Designing a nanobody against an AraC-like DNA-binding protein

The target is an AraC-like DNA-binding protein from Alcaligenaceae, possibly a single domain of it: MLGQPHNYREALLHNAPTPQPAYITRAQDYIAEHCGQPITINDIAAHAAISVRSLHAGFQHYHGTTPMAYLKLVRLQRVREELLRARASNTQTSVTQVALDWGFSHFGHFSNAYRRQFNELPSQTLRG

The starting nanobody, numbered sequentially rather than by an antibody scheme, is: EVQLVESGGGLVQPGGSLRLSCAASGRTFILGGTGWFRQAPGQEREFVALIYFDDDSTDYSDSAKGRFTISRDNAKNTVYLQMNSLKPEDTGVYFCAARSKSSLKFGYWGQGTQVTVSS

Computed backbone of the complex, before any changes:
């Protein structure tokens, strides 16, 4: 039996509702809805009705990340979804165009982040 | 509502230079940035350069960095791409594209201008 963190029971119940304050939920919902727009930390905090400092503390506590890193993750997921749709429909598309459409202008940084998150290159997602 | 027209393309020898222009008209006050893309025959369209209108910061593709410069003249509603040290690999149709302040997606596209780099 490997040493488990004292919260391992919560990890084993992954499908259970995640308890978190309403402002975290409001921030996540805002990010999911507006991730295709050039939103800022101030926009997210304003929508969540909380200070930037408290928003950061909350995201660190409940998710181990920052609000802007969470936004980046959501955008990476949207890129992947679009690439999978293009592959399934045999639609001509460009990885660099899709990345830009979701706010990734530095393609090398994007490609590395994508690979870290999904364990494959974006071109591999598109091509199969 | 917003129209973009490219100009400045042409035939040039390797090592040469060209300056492309992207003139915007219509409701240009809604624009948040303009970029350049290129497409060679049989190839995917690829990003070249982008300028952000809020702070004039810029981004470049790896192939453009160090050789191309994007700039703008806000008074003329025109964005430029200065292309130096041109190579045959730079041959293609160059498109300017713009996006509104409220979107990351490029919703406004020009018709393109041909750039040919050959001996």
């Amino acid at each position: 039996m490997l040493g488990q963190p004292h919260n391992y029971r919560e990890a084993l119940l992954h499908n259970a509702p995640t308890p978190q304050p309403a402002y975290i939920t409001r921030a996540q919902d805002y990010i999911a809805e507006h991730c295709g727009q050039p939103i800022t930390i101030n926009d997210i905090a304003a929508h969540a009705a909380i200070s930037v400092r408290s928003l950061h503390a909350g995201f660190q506590h409940y998710h181990g990340t920052t609000p802007m890193a969470y936004l980046k993750l959501v955008r990476l997921q949207r890129v992947r979804e679009e690439l999978l749709r293009a592959r399934a429909s045999n639609t001509q598309t460009s990885v660099t165009q899709v990345a830009l459409d979701w706010g990734f202008s530095h393609f090398g940084h994007f490609s590395n982040a994508y690979r870290r998150q999904f364990n494959e290159l974006p071109s591999q997602t598109l091509r199969g | 509502e917003v129209q973009l027209v490219e100009s400045g393309g042409g035939l040039v020898q390797p090592g040469g230079s060209l300056r492309l222009s992207c003139a915007a008209s219509g409701r240009t006050f809604i624009l948040g940035g303009t970029g350049w893309f290129r497409q060679a025959p049989g190839q995917e369209r690829e990003f070249v350069a982008l300028i952000y209108f809020d702070d004039d910061s810029t981004d470049y593709s790896d192939s453009a960095k160090g050789r191309f410069t994007i700039s703008r003249d806000n008074a003329k509603n025109t964005v430029y791409l200065q292309m130096n040290s041109l190579k045959p690999e730079d041959t293609g149709v160059y498109f300017c594209a713009a996006r509104s302040k409220s979107s990351l997606k490029f919703g406004y596209w020009g018709q393109g201008t041909q750039v040919t780099v050959s001996s």

Every structure here is computed, and every statement about binding comes from a prediction rather than a measurement.

The first candidate carries G33A, in the nanobody's CDR1, where the glycine makes no steady contact with the target. Predicted affinity decreases sharply, and the variant cannot be placed reliably. Contacts do not explain this, though the loop may need glycine's small size or backbone freedom. The starting design remains the incumbent, the best so far.

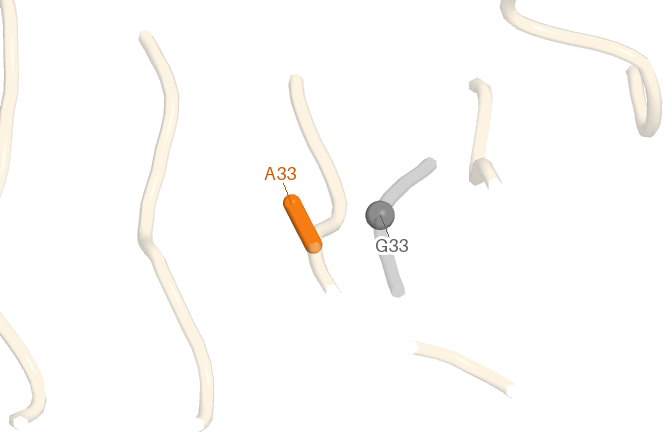
G33A, with no target residue near enough to draw; in all close-ups the old side chain is gray, the new one orange and target residues blue. Each close-up shows one of several predicted models, with close polar atoms joined by dashes; only those that persist from model to model count as bonds in the text.

Next comes L104Q, in CDR3. The leucine rests against the target's G36, Q37, P38 and W102, and its backbone hydrogen-bonds to that of G36. The result is a large decrease in predicted affinity, with no dependable binding pose. A polar amide is probably a poor substitute for a hydrophobic group beside proline and tryptophan.

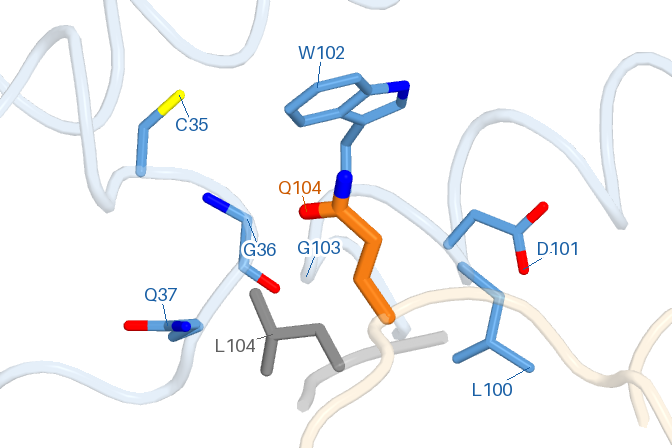
L104Q with target residues C35, G36, Q37 and L100 through G103.

F106H changes a CDR3 phenylalanine that only grazes the target's Q97, L100 and D101. Predicted affinity decreases steeply, and the complex becomes uncertain. Such light contacts hardly account for the loss, but the position may need a nonpolar side chain.

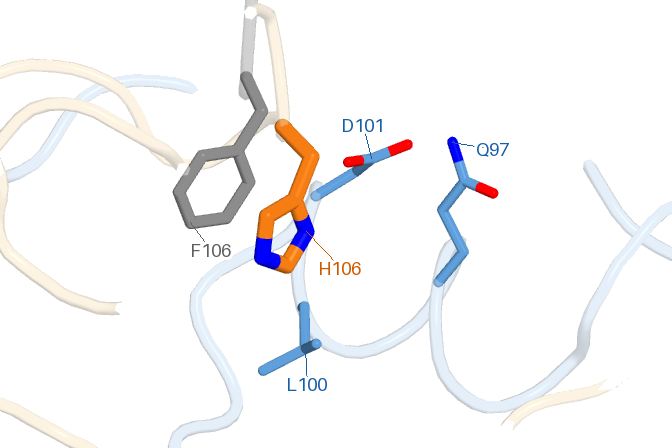
F106H with target residues Q97, L100 and D101.

F106Y keeps that same lightly touching ring and adds a hydroxyl. Again predicted affinity decreases greatly, leaving no trustworthy pose. Histidine and tyrosine both bring polar atoms, which may be costly to bury here.

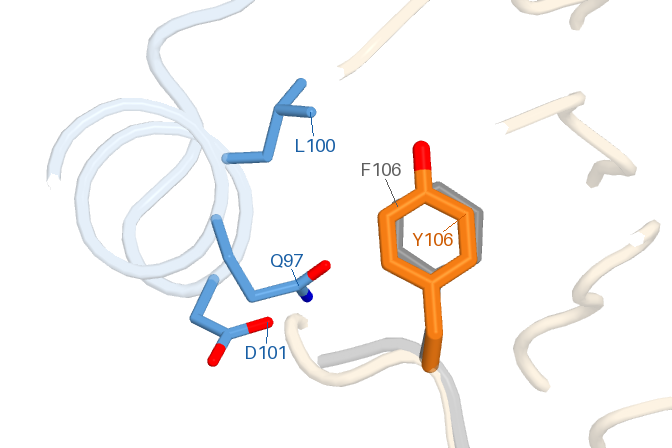
F106Y laid onto the incumbent's pose, with target residues Q97, L100 and D101.

K101I replaces a CDR3 lysine that just brushes the target's P38. This candidate shows a large decrease in predicted affinity and has no clear placement. The lysine may matter more for its charge or the loop's shape than for its faint contact.

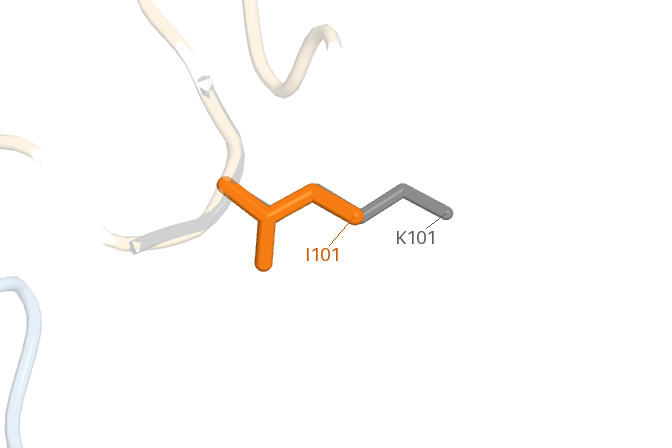
K101I laid onto the incumbent's pose, with no target residue near enough to draw.

Back at the nanobody's position 104, L104G removes the side chain lying against the target's G36, Q37, P38 and W102. Predicted affinity decreases drastically, and no convincing pose emerges. Glycine could still form the backbone hydrogen bond, so side-chain packing seems necessary as well.

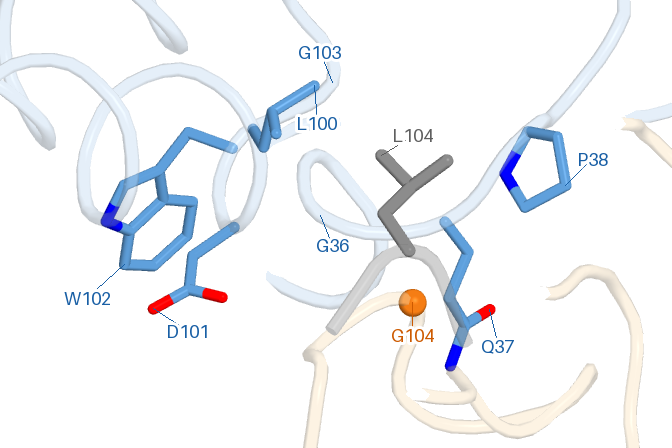
L104G with target residues G36 through P38 and L100 through G103.

K101L puts leucine in place of the lysine that skims the target's P38. A steep decrease in predicted affinity follows, without a reliable complex. Isoleucine's branching near the backbone is therefore unlikely to be the whole problem; this position may prefer a polar or charged residue.

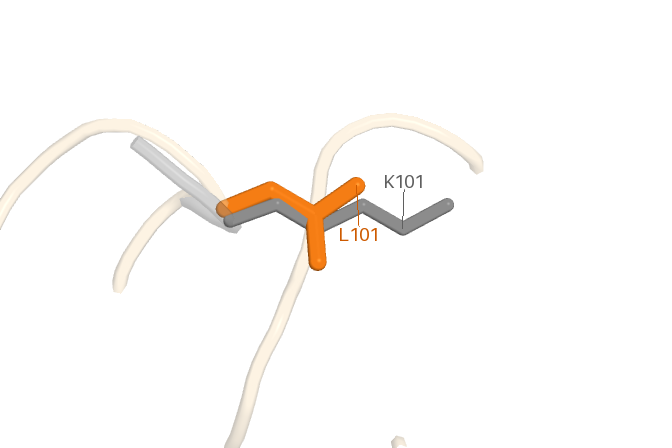
K101L laid onto the incumbent's pose, with no target residue near enough to draw.

K105V shortens another CDR3 lysine, which lies against the target's D101. Predicted affinity decreases by a wide margin, and the nanobody's placement is unresolved. The likely cost is the loss of a long, positive side chain beside an acidic residue.

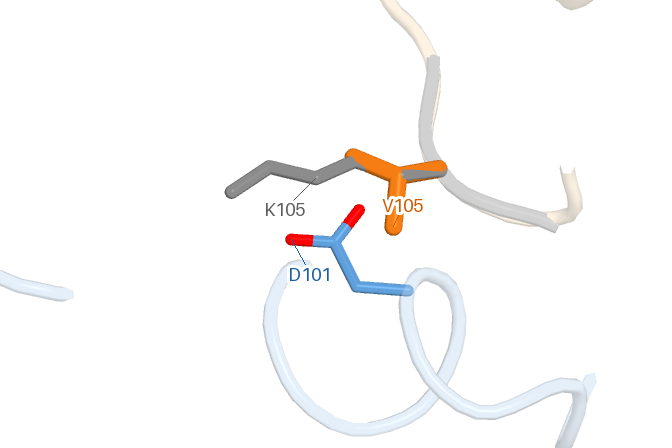
K105V laid onto the incumbent's pose, with target residue D101.

K105G removes that side chain next to the target's D101 altogether. Here too the decrease in predicted affinity is large and the pose uncertain. Neither valine nor glycine offers lysine's reach or charge, which may explain both results. The starting design is still the incumbent.

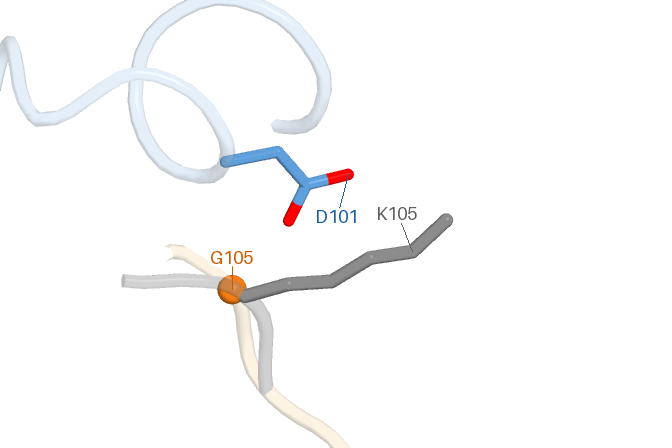
K105G laid onto the incumbent's pose, with target residue D101.

L104Y sets an aromatic ring where leucine meets the target's G36, Q37, P38 and W102. Predicted affinity increases, and this candidate becomes the incumbent. Tyrosine keeps those contacts and the backbone hydrogen bond to G36, while also reaching the target's R75, D101 and G103. Elsewhere, the nanobody's F37 settles against the target's Q97, and its F106 against the target's L100. The larger ring probably fills the site more completely, with polar neighbors that can accommodate its hydroxyl.

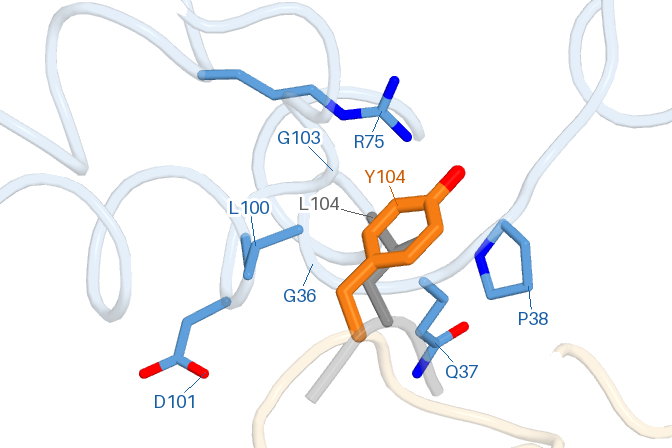
L104Y with target residues G36, Q37, P38, R75, L100, D101 and G103.

S103R alters the adjacent CDR3 serine, which is in marginal contact with the target's G36, Q37 and P38. An increase in predicted affinity follows, so the change is carried forward alongside L104Y. Arginine touches the same residues just as lightly, leaving the gain unexplained by contacts.

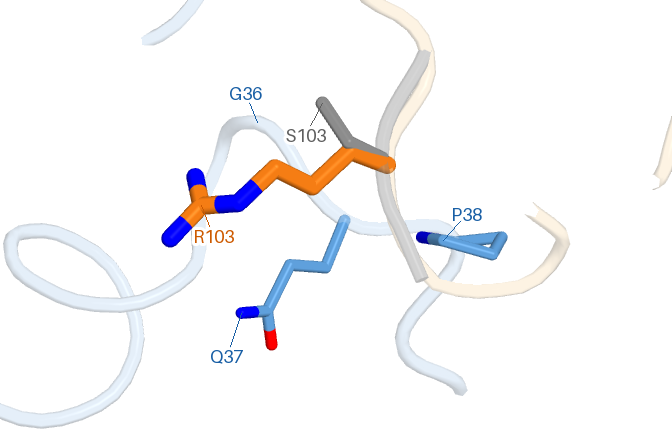
S103R with target residues G36, Q37 and P38.

I30E introduces a negative charge in CDR1, at an isoleucine with no lasting target contact. Predicted affinity is essentially unchanged, and the incumbent stays. Glutamate makes no steady contact either, as expected for a position outside the interface.

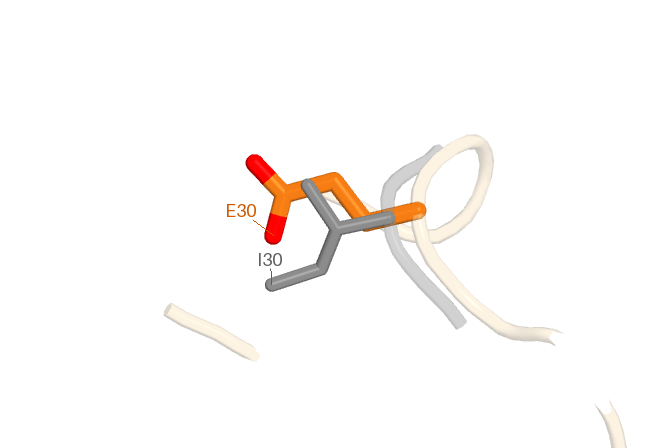
I30E, with no target residue near enough to draw.

F106L changes the CDR3 phenylalanine, which now leans on the target's L100 and hydrogen-bonds through its backbone to the target's D101. Predicted affinity increases, giving a new incumbent with S103R/L104Y/F106L. Leucine keeps both interactions, so no added contact explains the gain. It may simply fit better while staying nonpolar, unlike histidine and tyrosine, although those were tried in the starting design.

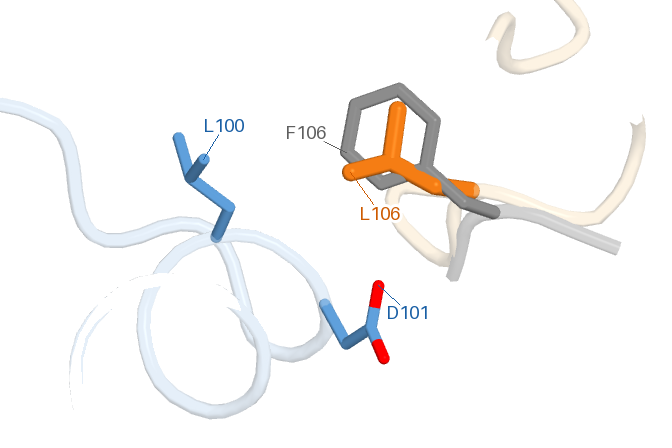
F106L with target residues L100 and D101.

Y104L restores the nanobody's original leucine in place of the tyrosine spanning the target's G36 through P38, R75 and D101 through G103. Predicted affinity decreases, and tyrosine is retained. Leucine preserves the backbone bond to G36 but loses R75, D101 and G103. Hydrogen bonds appear from the nanobody's D59 to the target's S105, and between the backbones of the nanobody's K105 and the target's D101, yet they apparently cannot make up for the ring's wider coverage.

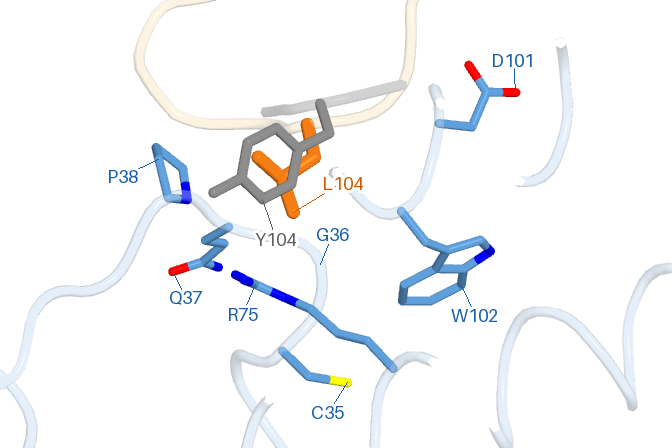
Y104L with target residues C35 through P38, R75, D101 and W102.

In CDR2, Y52T trims a tyrosine that lightly touches the target's L100 and S105. Predicted affinity holds about level, and the change is not kept. Threonine has no steady target contact, suggesting that the ring contributes little.

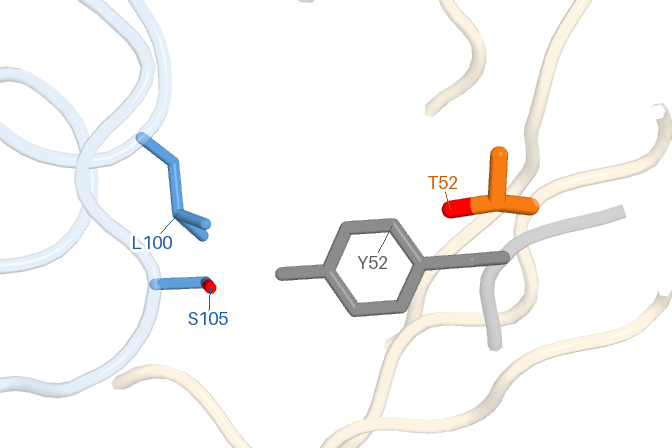
Y52T with target residues L100 and S105.

Y104N exchanges the CDR3 tyrosine, with its broad contacts around the target's P38 and W102, for a small amide. Predicted affinity decreases sharply, and no credible pose remains. Together with glutamine and glycine, this suggests that the site needs a substantial hydrophobic surface, which leucine supplies in part and tyrosine more fully.

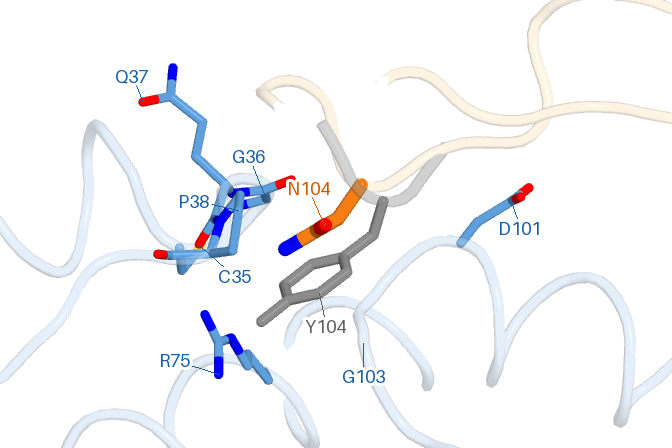
Y104N laid onto the incumbent's pose, with target residues C35 through P38, R75, D101 and G103.

I30E is tried again, now with F106L present, and the CDR1 isoleucine still has no steady hold on the target. There is no appreciable shift in predicted affinity. Glutamate likewise stays out of the interface, and the incumbent stands.

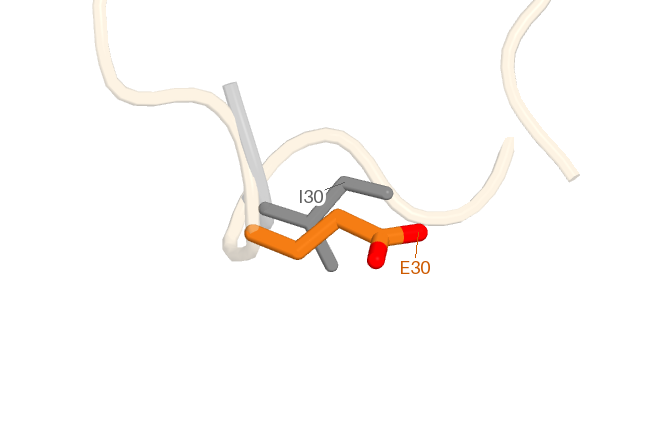
I30E in the later design, with no target residue near enough to draw.

D59L replaces a CDR2 aspartate that hydrogen-bonds to the target's S105 in the starting design but only brushes its S105 and H106 in the incumbent. Predicted affinity increases, and the change is kept. Leucine nestles against the target's S105 and F107, although the nanobody's R99 loses a hydrogen bond to the backbone of the target's L100. Trading a little-used charge for hydrophobic contact with a phenylalanine probably outweighs that loss.

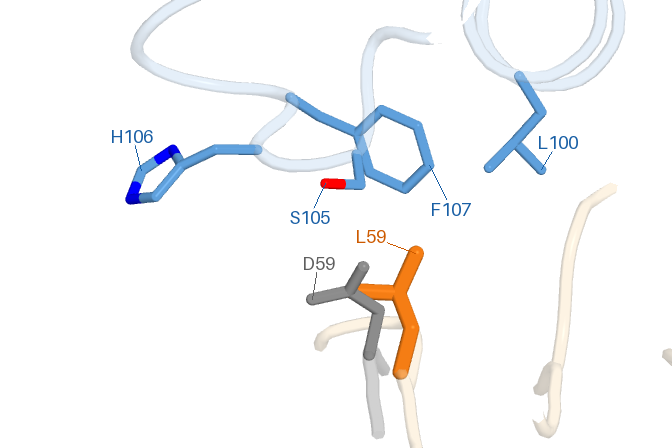
D59L with target residues L100, S105, H106 and F107.

The best design overall carries D59L/S103R/L104Y/F106L, with a confidently modelled interface and a large increase in predicted affinity over the start: EVQLVESGGGLVQPGGSLRLSCAASGRTFILGGTGWFRQAPGQEREFVALIYFDDDSTLYSDSAKGRFTISRDNAKNTVYLQMNSLKPEDTGVYFCAARSKSRYKLGYWGQGTQVTVSS

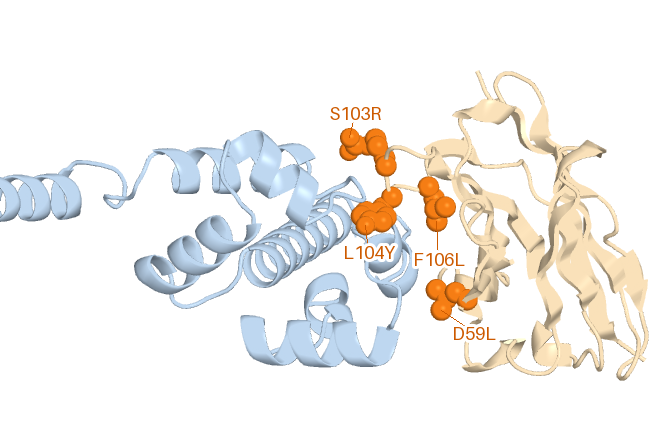
The final complex, with the target pale blue, the nanobody pale orange and the side chains that differ from the start as orange spheres.

The predictions favor a binder anchored by CDR3. Its position 104 does best with tyrosine, covering the target's G36 through P38, R75 and D101 through G103 while its backbone bonds to G36. Lysine is favored at binder position 105, where it forms a salt bridge with the target's D101 in the final model. Nonpolar leucine is preferred at binder position 106, whose backbone also bonds to D101, and arginine at 103 helps for reasons the contacts do not reveal. In CDR2, leucine at 59 suits the target's S105 and F107.

The nanobody's framework supplies the rest of the modelled interface, though no candidate tests it. Its F37 and W109 lie against the target's Q97, and its F47 against the target's L100 and F107. Its E44 forms a salt bridge with the target's R127, and its R45 makes a backbone hydrogen bond to the target's S94.

On the binder, the predictions argue against glycine or amides at 104, polar rings at 106, valine or glycine at 105, aliphatic replacements for K101, and even alanine for G33. Positions 30 and 52 tolerate the changes tried, but light contact alone does not make a residue safe to replace.